An arginine stands on a loop of our target, just beyond a helix, carrying a positive charge at one side of the binding site. The rest of the site is formed largely by helical surface and a neighbouring strand. The target is a nuclear transport factor 2 family protein from Virgibacillus, possibly a single domain of it, and the binder is a 78-residue miniprotein. All the structures and binding outcomes we will see come from computation, and none is a measurement.

Target sequence: MNRKQAYDFLTEVYQEILVAMRIEKIPYYFSKNYIQTTDGVSSNITEFTNHISALNEVVNSISISPFYDFLFDEKKQTVTLRYTVAVDKIDGNTGEIEVIAIFELSDNLILRCNEQSCPLNQDEELKQLAKINY

Starting binder: MRDLSPAAVERLIEEKGPRQSVAEVAAAYRAQAREGNATLRPLGSSLKVDIRAGQYLFARRLRGADLEEFLEEQRRAQ

That arginine is the target's R22. At the start, the binder's third strand lies along the site, reaching from target T11 and Q15 to N60 and S61. Its first and second strands face target A20 and R22, while a loop bearing binder P18 rests on target S61, A86, V87 and D88. Every mutation is in the binder, and each mutant is compared with the baseline, the best design up to that point.

## Mutant 1: positions 52 and 57

With R52->A and L57->F together, predicted affinity decreases sharply. Binder R52, on the second strand, forms a salt bridge with target E16. Binder L57, on the third, lies against target Q15 and E16 and hydrogen-bonds to Q15 through its backbone. Alanine gives up the charge pair, and phenylalanine needs more room than leucine. Either could be the problem, and the mutant has no reliable placement on the target to tell us which.

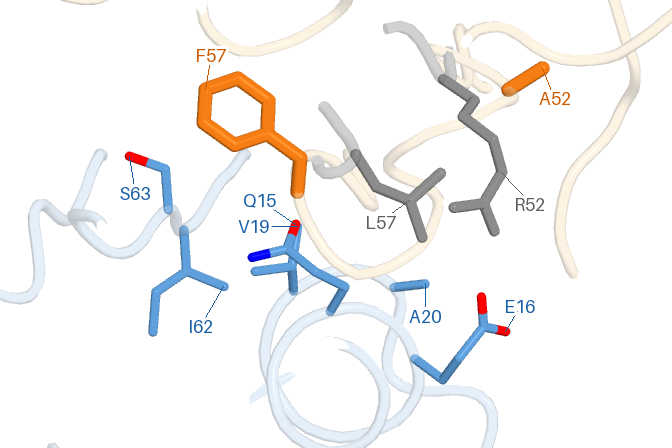
R52->A and L57->F, overlaid on the earlier pose near target Q15, E16, V19 and A20, with old side chains in gray, new ones in orange and target residues in blue. Each close-up shows one of several predicted models, with close polar atoms joined by dashes; the text goes by what most predictions agree on, which may be fewer bonds.

## Mutant 2: positions 41 and 63

R41->G with R63->M is predicted to weaken binding greatly. Binder R41, on the first strand, hydrogen-bonds to the backbone of target A20. Binder R63, in a loop, bonds to target N60 and the backbone of N56. Neither replacement has a side chain that can donate those bonds, and glycine also tends to loosen a strand. The pose becomes uncertain, and we cannot divide the blame.

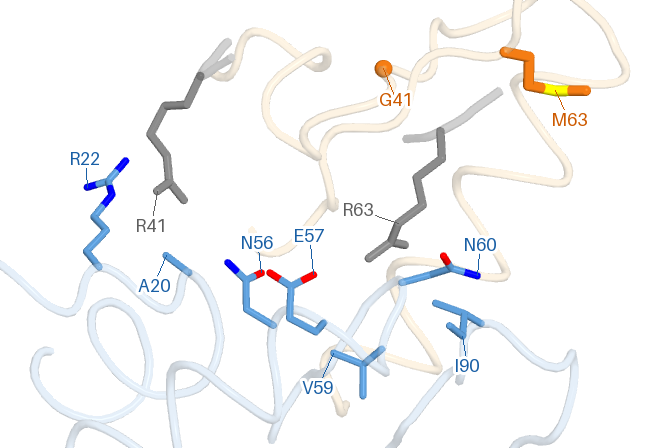
R41->G and R63->M, overlaid on the earlier pose with target A20, R22, N56 and N60.

## Mutant 3: position 57

L57->R, on its own, lowers predicted affinity. The binder's leucine covers part of the target helix at Q15 and E16, and with arginine there is no dependable pose. A positive charge might seem a good match for target E16, but the result suggests that a compact, nonpolar side chain suits this spot better.

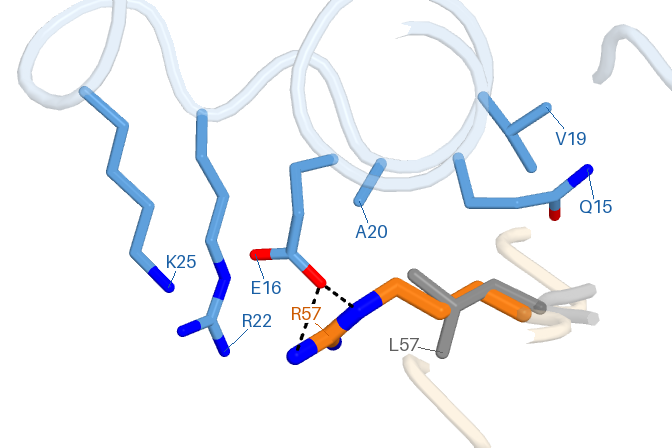
L57->R beside target Q15, E16, V19 and A20.

## Mutant 4: position 57

For L57->P, the predicted decrease in affinity is large. The binder's leucine offers both side-chain packing and a backbone hydrogen bond to target Q15. Proline is nonpolar too, but it lacks a backbone NH and fits poorly into most strands. The complex is no longer well defined, plausibly because the third strand is distorted.

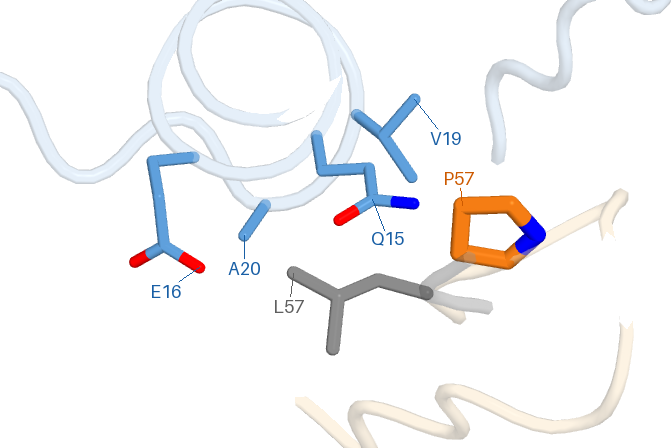
L57->P with target Q15, E16, V19 and A20.

## Mutant 5: positions 19 and 41

Combining R19->S and R41->L is predicted to weaken binding. Binder R19 leans on target T94 from its loop, and serine is probably too short to do the same. Leucine at binder position 41 cannot keep the side-chain hydrogen bond to target A20. With two changes and no trustworthy pose, the cause stays open.

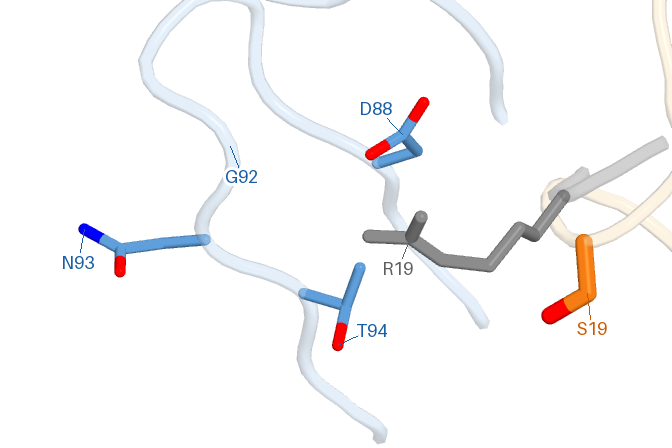
R19->S near target D88, G92, N93 and T94.

## Mutant 6: position 50

D50->P brings a steep decrease in predicted affinity. Binder D50 sits on the second strand and forms a salt bridge with target R22. Proline removes that charge and also constrains the backbone, and the binder no longer settles into a clear position. We cannot yet separate loss of the bridge from damage to the strand.

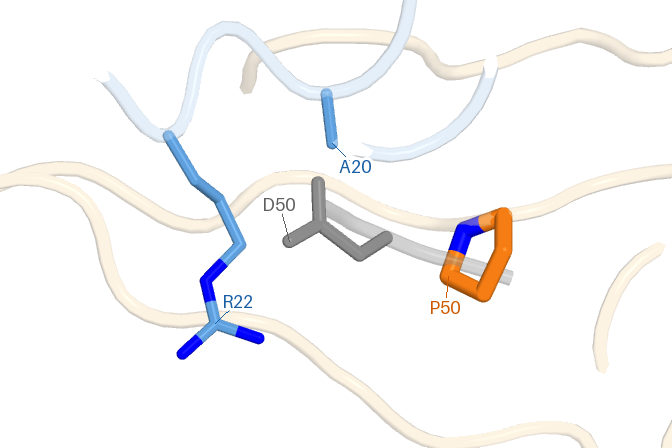
D50->P opposite target A20 and R22.

## Mutant 7: positions 41 and 60

When R41->H is paired with R60->Y, predicted affinity decreases heavily. Binder R41 reaches the backbone of target A20, and binder R60, on the third strand, lies against target N60. Both flexible side chains become stiffer rings, which may fit less easily. The placement is too uncertain to say which one matters.

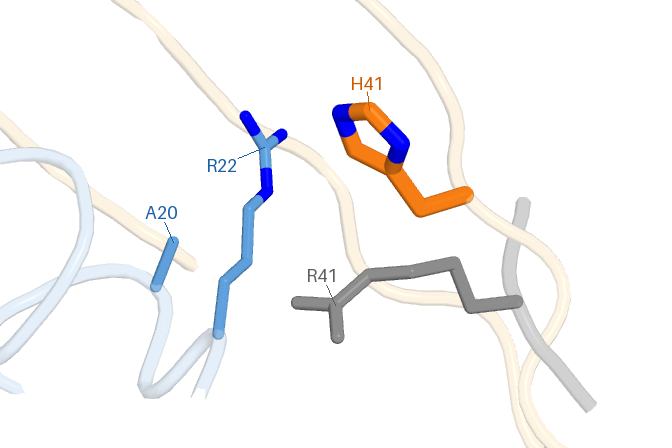
R41->H near target A20 and R22.

## Mutant 8: position 41

R41->I alone is predicted to strengthen binding greatly, and it becomes the baseline. The binder's arginine bonds to target A20, but at the price of holding a positive charge near target R22. Isoleucine makes no persistent contact with the target. Elsewhere, binder R61 gains contacts with target M21, N56 and N60, while hydrogen bonds from binder K48 to target N56 and binder A59 to target S61 disappear.

Relief of repulsion may help, but glycine, leucine and histidine would also relieve it, and those mutants lose ground. Their companion mutations may be responsible, or isoleucine's branched shape may suit the strand especially well.

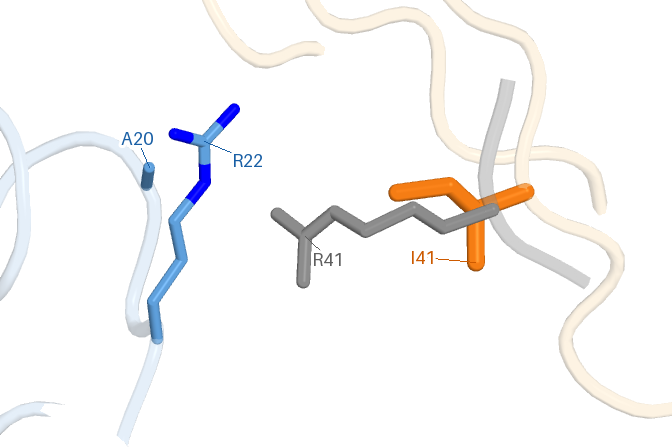
R41->I with target A20 and R22.

## Mutant 9: positions 56 and 57

Y56->W together with L57->K produces a large decrease in predicted affinity. On the baseline, both of these third-strand residues of the binder lie against target Q15. The mutant puts a bigger ring next to a new charge and has no convincing pose. Lysine's result agrees with arginine's at position 57, although tryptophan could contribute.

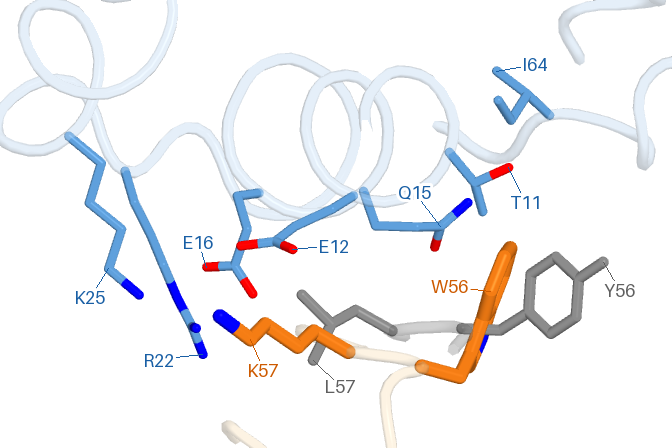
Y56->W and L57->K, overlaid on the earlier pose with target T11, E12, Q15 and E16.

## Mutant 10: positions 17 and 63

G17->T and R63->I are together predicted to weaken binding severely. Binder G17 only grazes target S63, while binder R63 hydrogen-bonds to target N60. Threonine may restrict a loop that needs glycine's flexibility, and isoleucine cannot supply the bond. Both explanations remain guesses, since the mutant's position on the target is unresolved.

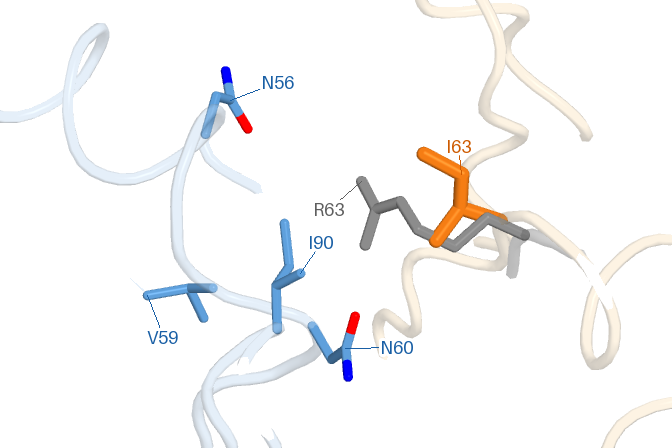
R63->I near target N56, V59, N60 and I90.

## Mutant 11: positions 41 and 50

With I41->R and D50->N, predicted affinity increases, and we carry both forward. Binder R41 regains its hydrogen bond to the backbone of target A20 and now rests against target R22, despite their like charges. Binder N50 gives up aspartate's salt bridge with R22 and sits against A20.

The whole pose shifts. Binder K48 gains hydrogen bonds to target N56 and the backbone of V19, and binder Q55 meets target P66. Meanwhile, binder R52 loses its bridge to target E16, and binder L57 its backbone bond to target Q15. So neither salt bridge is indispensable. This design differs from the start only by D50->N, which suggests that asparagine permits a better overall fit, one in which arginine at 41 is acceptable.

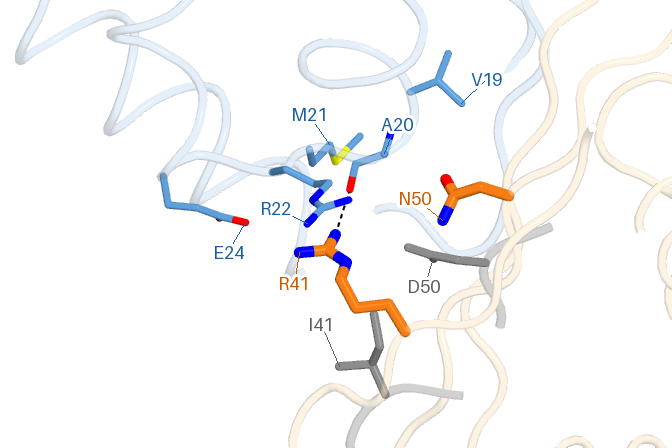
I41->R and D50->N with target V19, A20, M21 and R22.

## Mutant 12: position 55

Q55->R is predicted to weaken binding. The binder's glutamine, in the loop before the third strand, touches target P66. Arginine keeps that contact and adds packing and a hydrogen bond with target Y7, yet binder K48 loses its bond to target N56. The local contacts do not explain the decrease, though the longer side chain may unsettle the fit elsewhere.

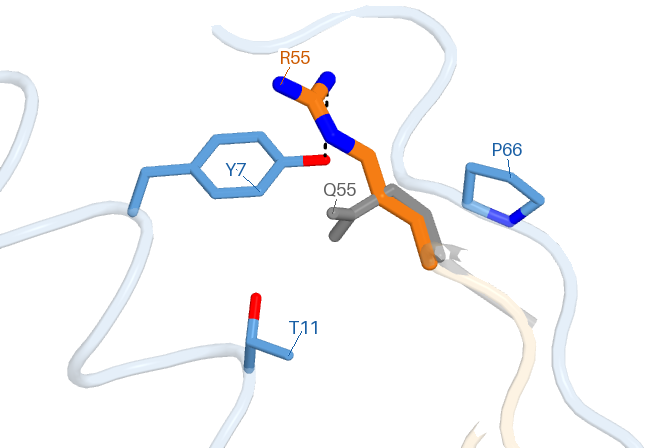
Q55->R beside target Y7, T11 and P66.

## Mutant 13: positions 48 and 55

Predicted affinity also decreases for K48->H with Q55->R. From the second strand, binder K48 hydrogen-bonds to target N56 and to the backbone of V19 and A20. The shorter histidine still touches A20, but of those bonds it keeps only the one to V19. Binder R55 lies against target Y7 and P66. Binder A59 and R61 gain hydrogen bonds elsewhere, without rescuing the mutant. Since Q55->R is unfavorable alone, we cannot assign histidine's share.

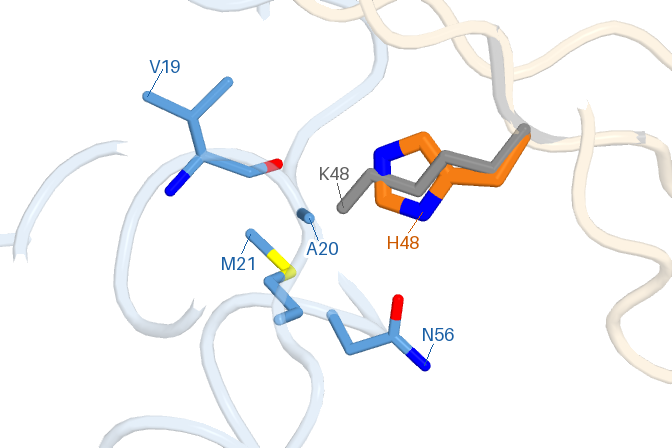
K48->H with target V19, A20, M21 and N56.

## Mutant 14: positions 55 and 56

The pair Q55->R and Y56->H decreases predicted affinity. Binder Y56 spans target S65 and P66, whereas the smaller histidine reaches only P66. Binder R55 again bonds to target Y7, and binder K48 again lets go of target N56. Reduced ring coverage may add to the cost, but the arginine could account for the result by itself.

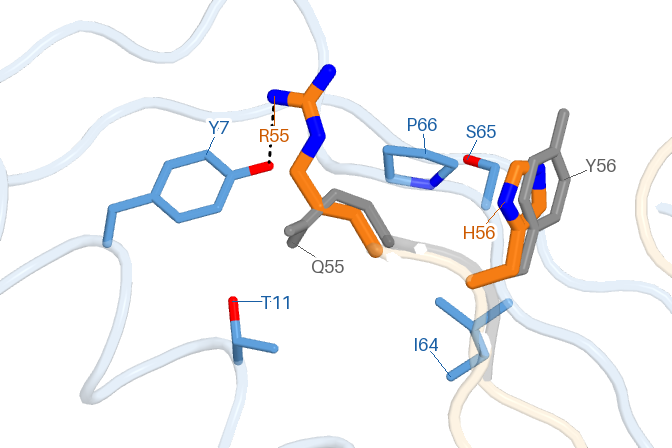
Q55->R and Y56->H near target Y7, S65 and P66.

## Mutant 15: position 50

N50->W is predicted to weaken binding by a wide margin. Binder N50 makes a modest contact with target A20. Tryptophan spreads across target Q15, V19 and A20 and hydrogen-bonds to the backbone of Q15. Those added contacts do not account for the outcome. Perhaps the ring crowds the space beside the helix, where the small, neutral asparagine fits without strain.

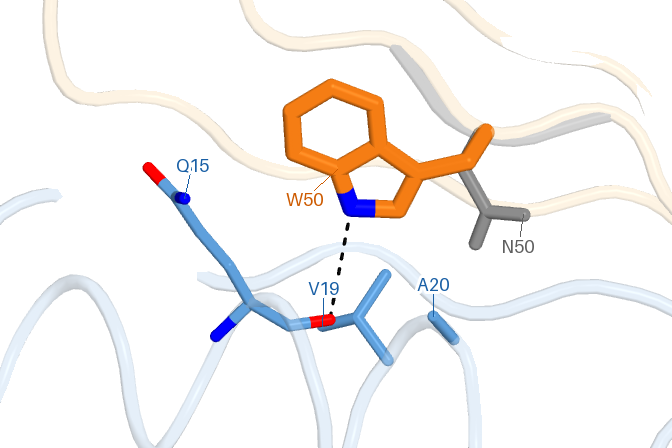
N50->W against target Q15, V19 and A20.

## Mutant 16: positions 48 and 56

Under K48->H and Y56->H, predicted affinity decreases. Binder H48 touches target A20 but makes none of lysine's hydrogen bonds, and binder H56 holds target P66 but loses S65. New contacts appear with target Y7, S61 and I64, while binder F58 and R60 lose packing along the target strand. With no arginine at 55 this time, the result suggests that at least one of the histidines is costly.

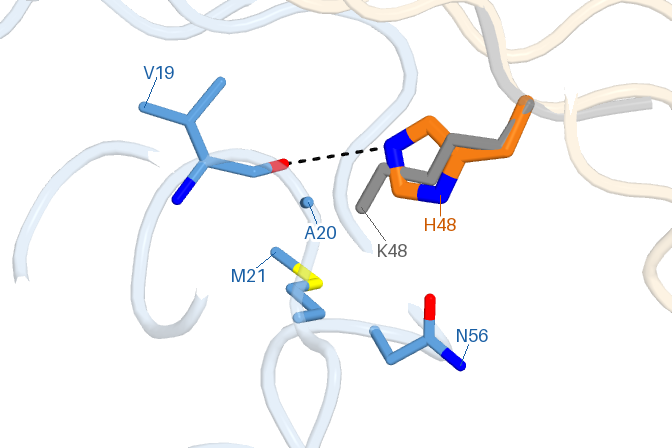
K48->H near target V19, A20, M21 and N56.

## Mutant 17: positions 43 and 55

L43->Q with Q55->D is predicted to strengthen binding, and this becomes the baseline. Binder L43, on the first strand, hardly reaches target N56, but glutamine's amide forms a hydrogen bond with it. Binder D55 keeps the contact with target P66 and adds packing and a hydrogen bond with Y7. Binder A59 also regains its backbone bond to target S61, as binder F58 loses contact there.

Notice that arginine at 55 reaches the same partners with the opposite outcome. Aspartate's shorter length or negative charge may suit the site better, or the gain may come from Q43. Neither mutation is tested alone.

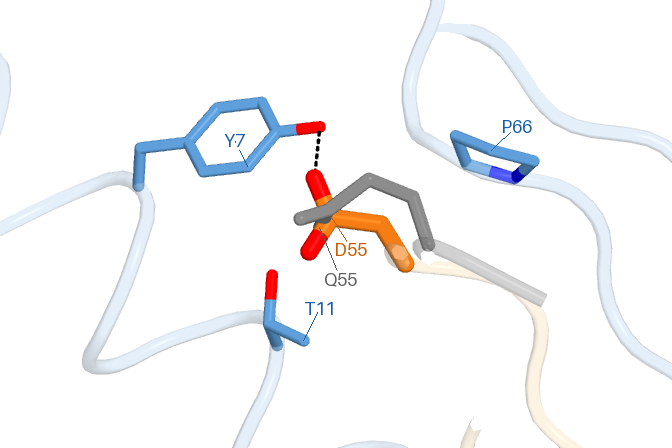
Q55->D with target Y7, T11 and P66.

## Mutant 18: position 63

R63->F causes a large decrease in predicted affinity. On this baseline, binder R63 merely brushes target I90, so its direct contacts explain little. Yet with phenylalanine the pose cannot be trusted. Methionine and isoleucine here also belong to unfavorable mutants, so the loop may need a flexible, polar residue.

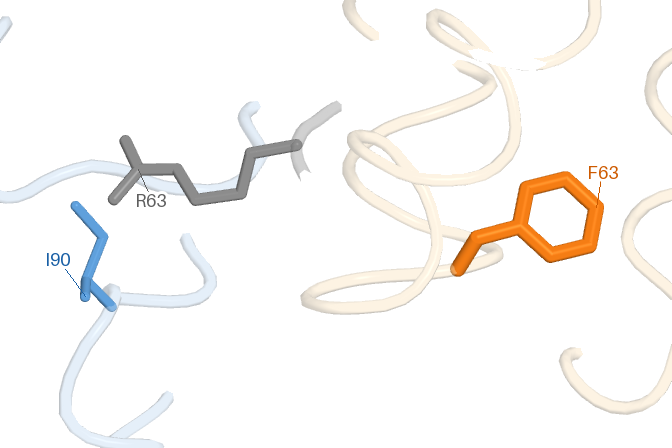
R63->F, overlaid on the earlier pose beside target I90.

## What the target asks for

The best design overall is mutant 17, which differs from the start by L43->Q, D50->N and Q55->D. Its predicted affinity is much higher, and its interface is modelled with confidence.

Final binder: MRDLSPAAVERLIEEKGPRQSVAEVAAAYRAQAREGNATLRPQGSSLKVNIRAGDYLFARRLRGADLEEFLEEQRRAQ

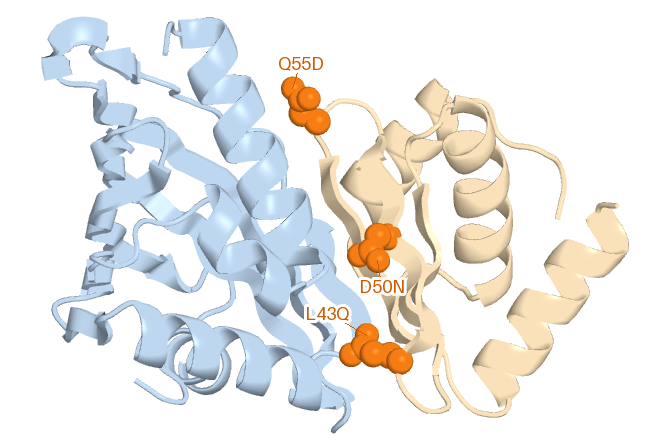
The whole final complex, with the target in pale blue, the binder in pale orange and side chains that differ from the start as orange spheres.

The predictions favor an intact third strand running along the target's own strand, with backbone bonds from binder L57, A59 and R61 to target I64, I62 and N60, respectively. They favor leucine at binder position 57, against target Y14, Q15 and V19, and keeping tyrosine at 56, over target S65 and P66. Binder P18 and R19 provide a further foothold around target S61, A86 to D88 and T94.

Around target V19, A20 and N56, the preferred arrangement is a long hydrogen-bond donor, lysine, at binder position 48 and a small neutral amide at 50. Glutamine at 43 and aspartate at 55 are favored as a pair, reaching target N56 and Y7. Position 41 depends on context: isoleucine does better alongside binder D50, while arginine serves well alongside N50.

The predictions argue against proline at binder positions 50 and 57, positive charge at 55 or 57, a bulky ring at 50, histidines at 48 and 56 together, and hydrophobic replacements at 63. As for target R22, the favored design covers the backbone just before it and leaves its charge without a salt bridge.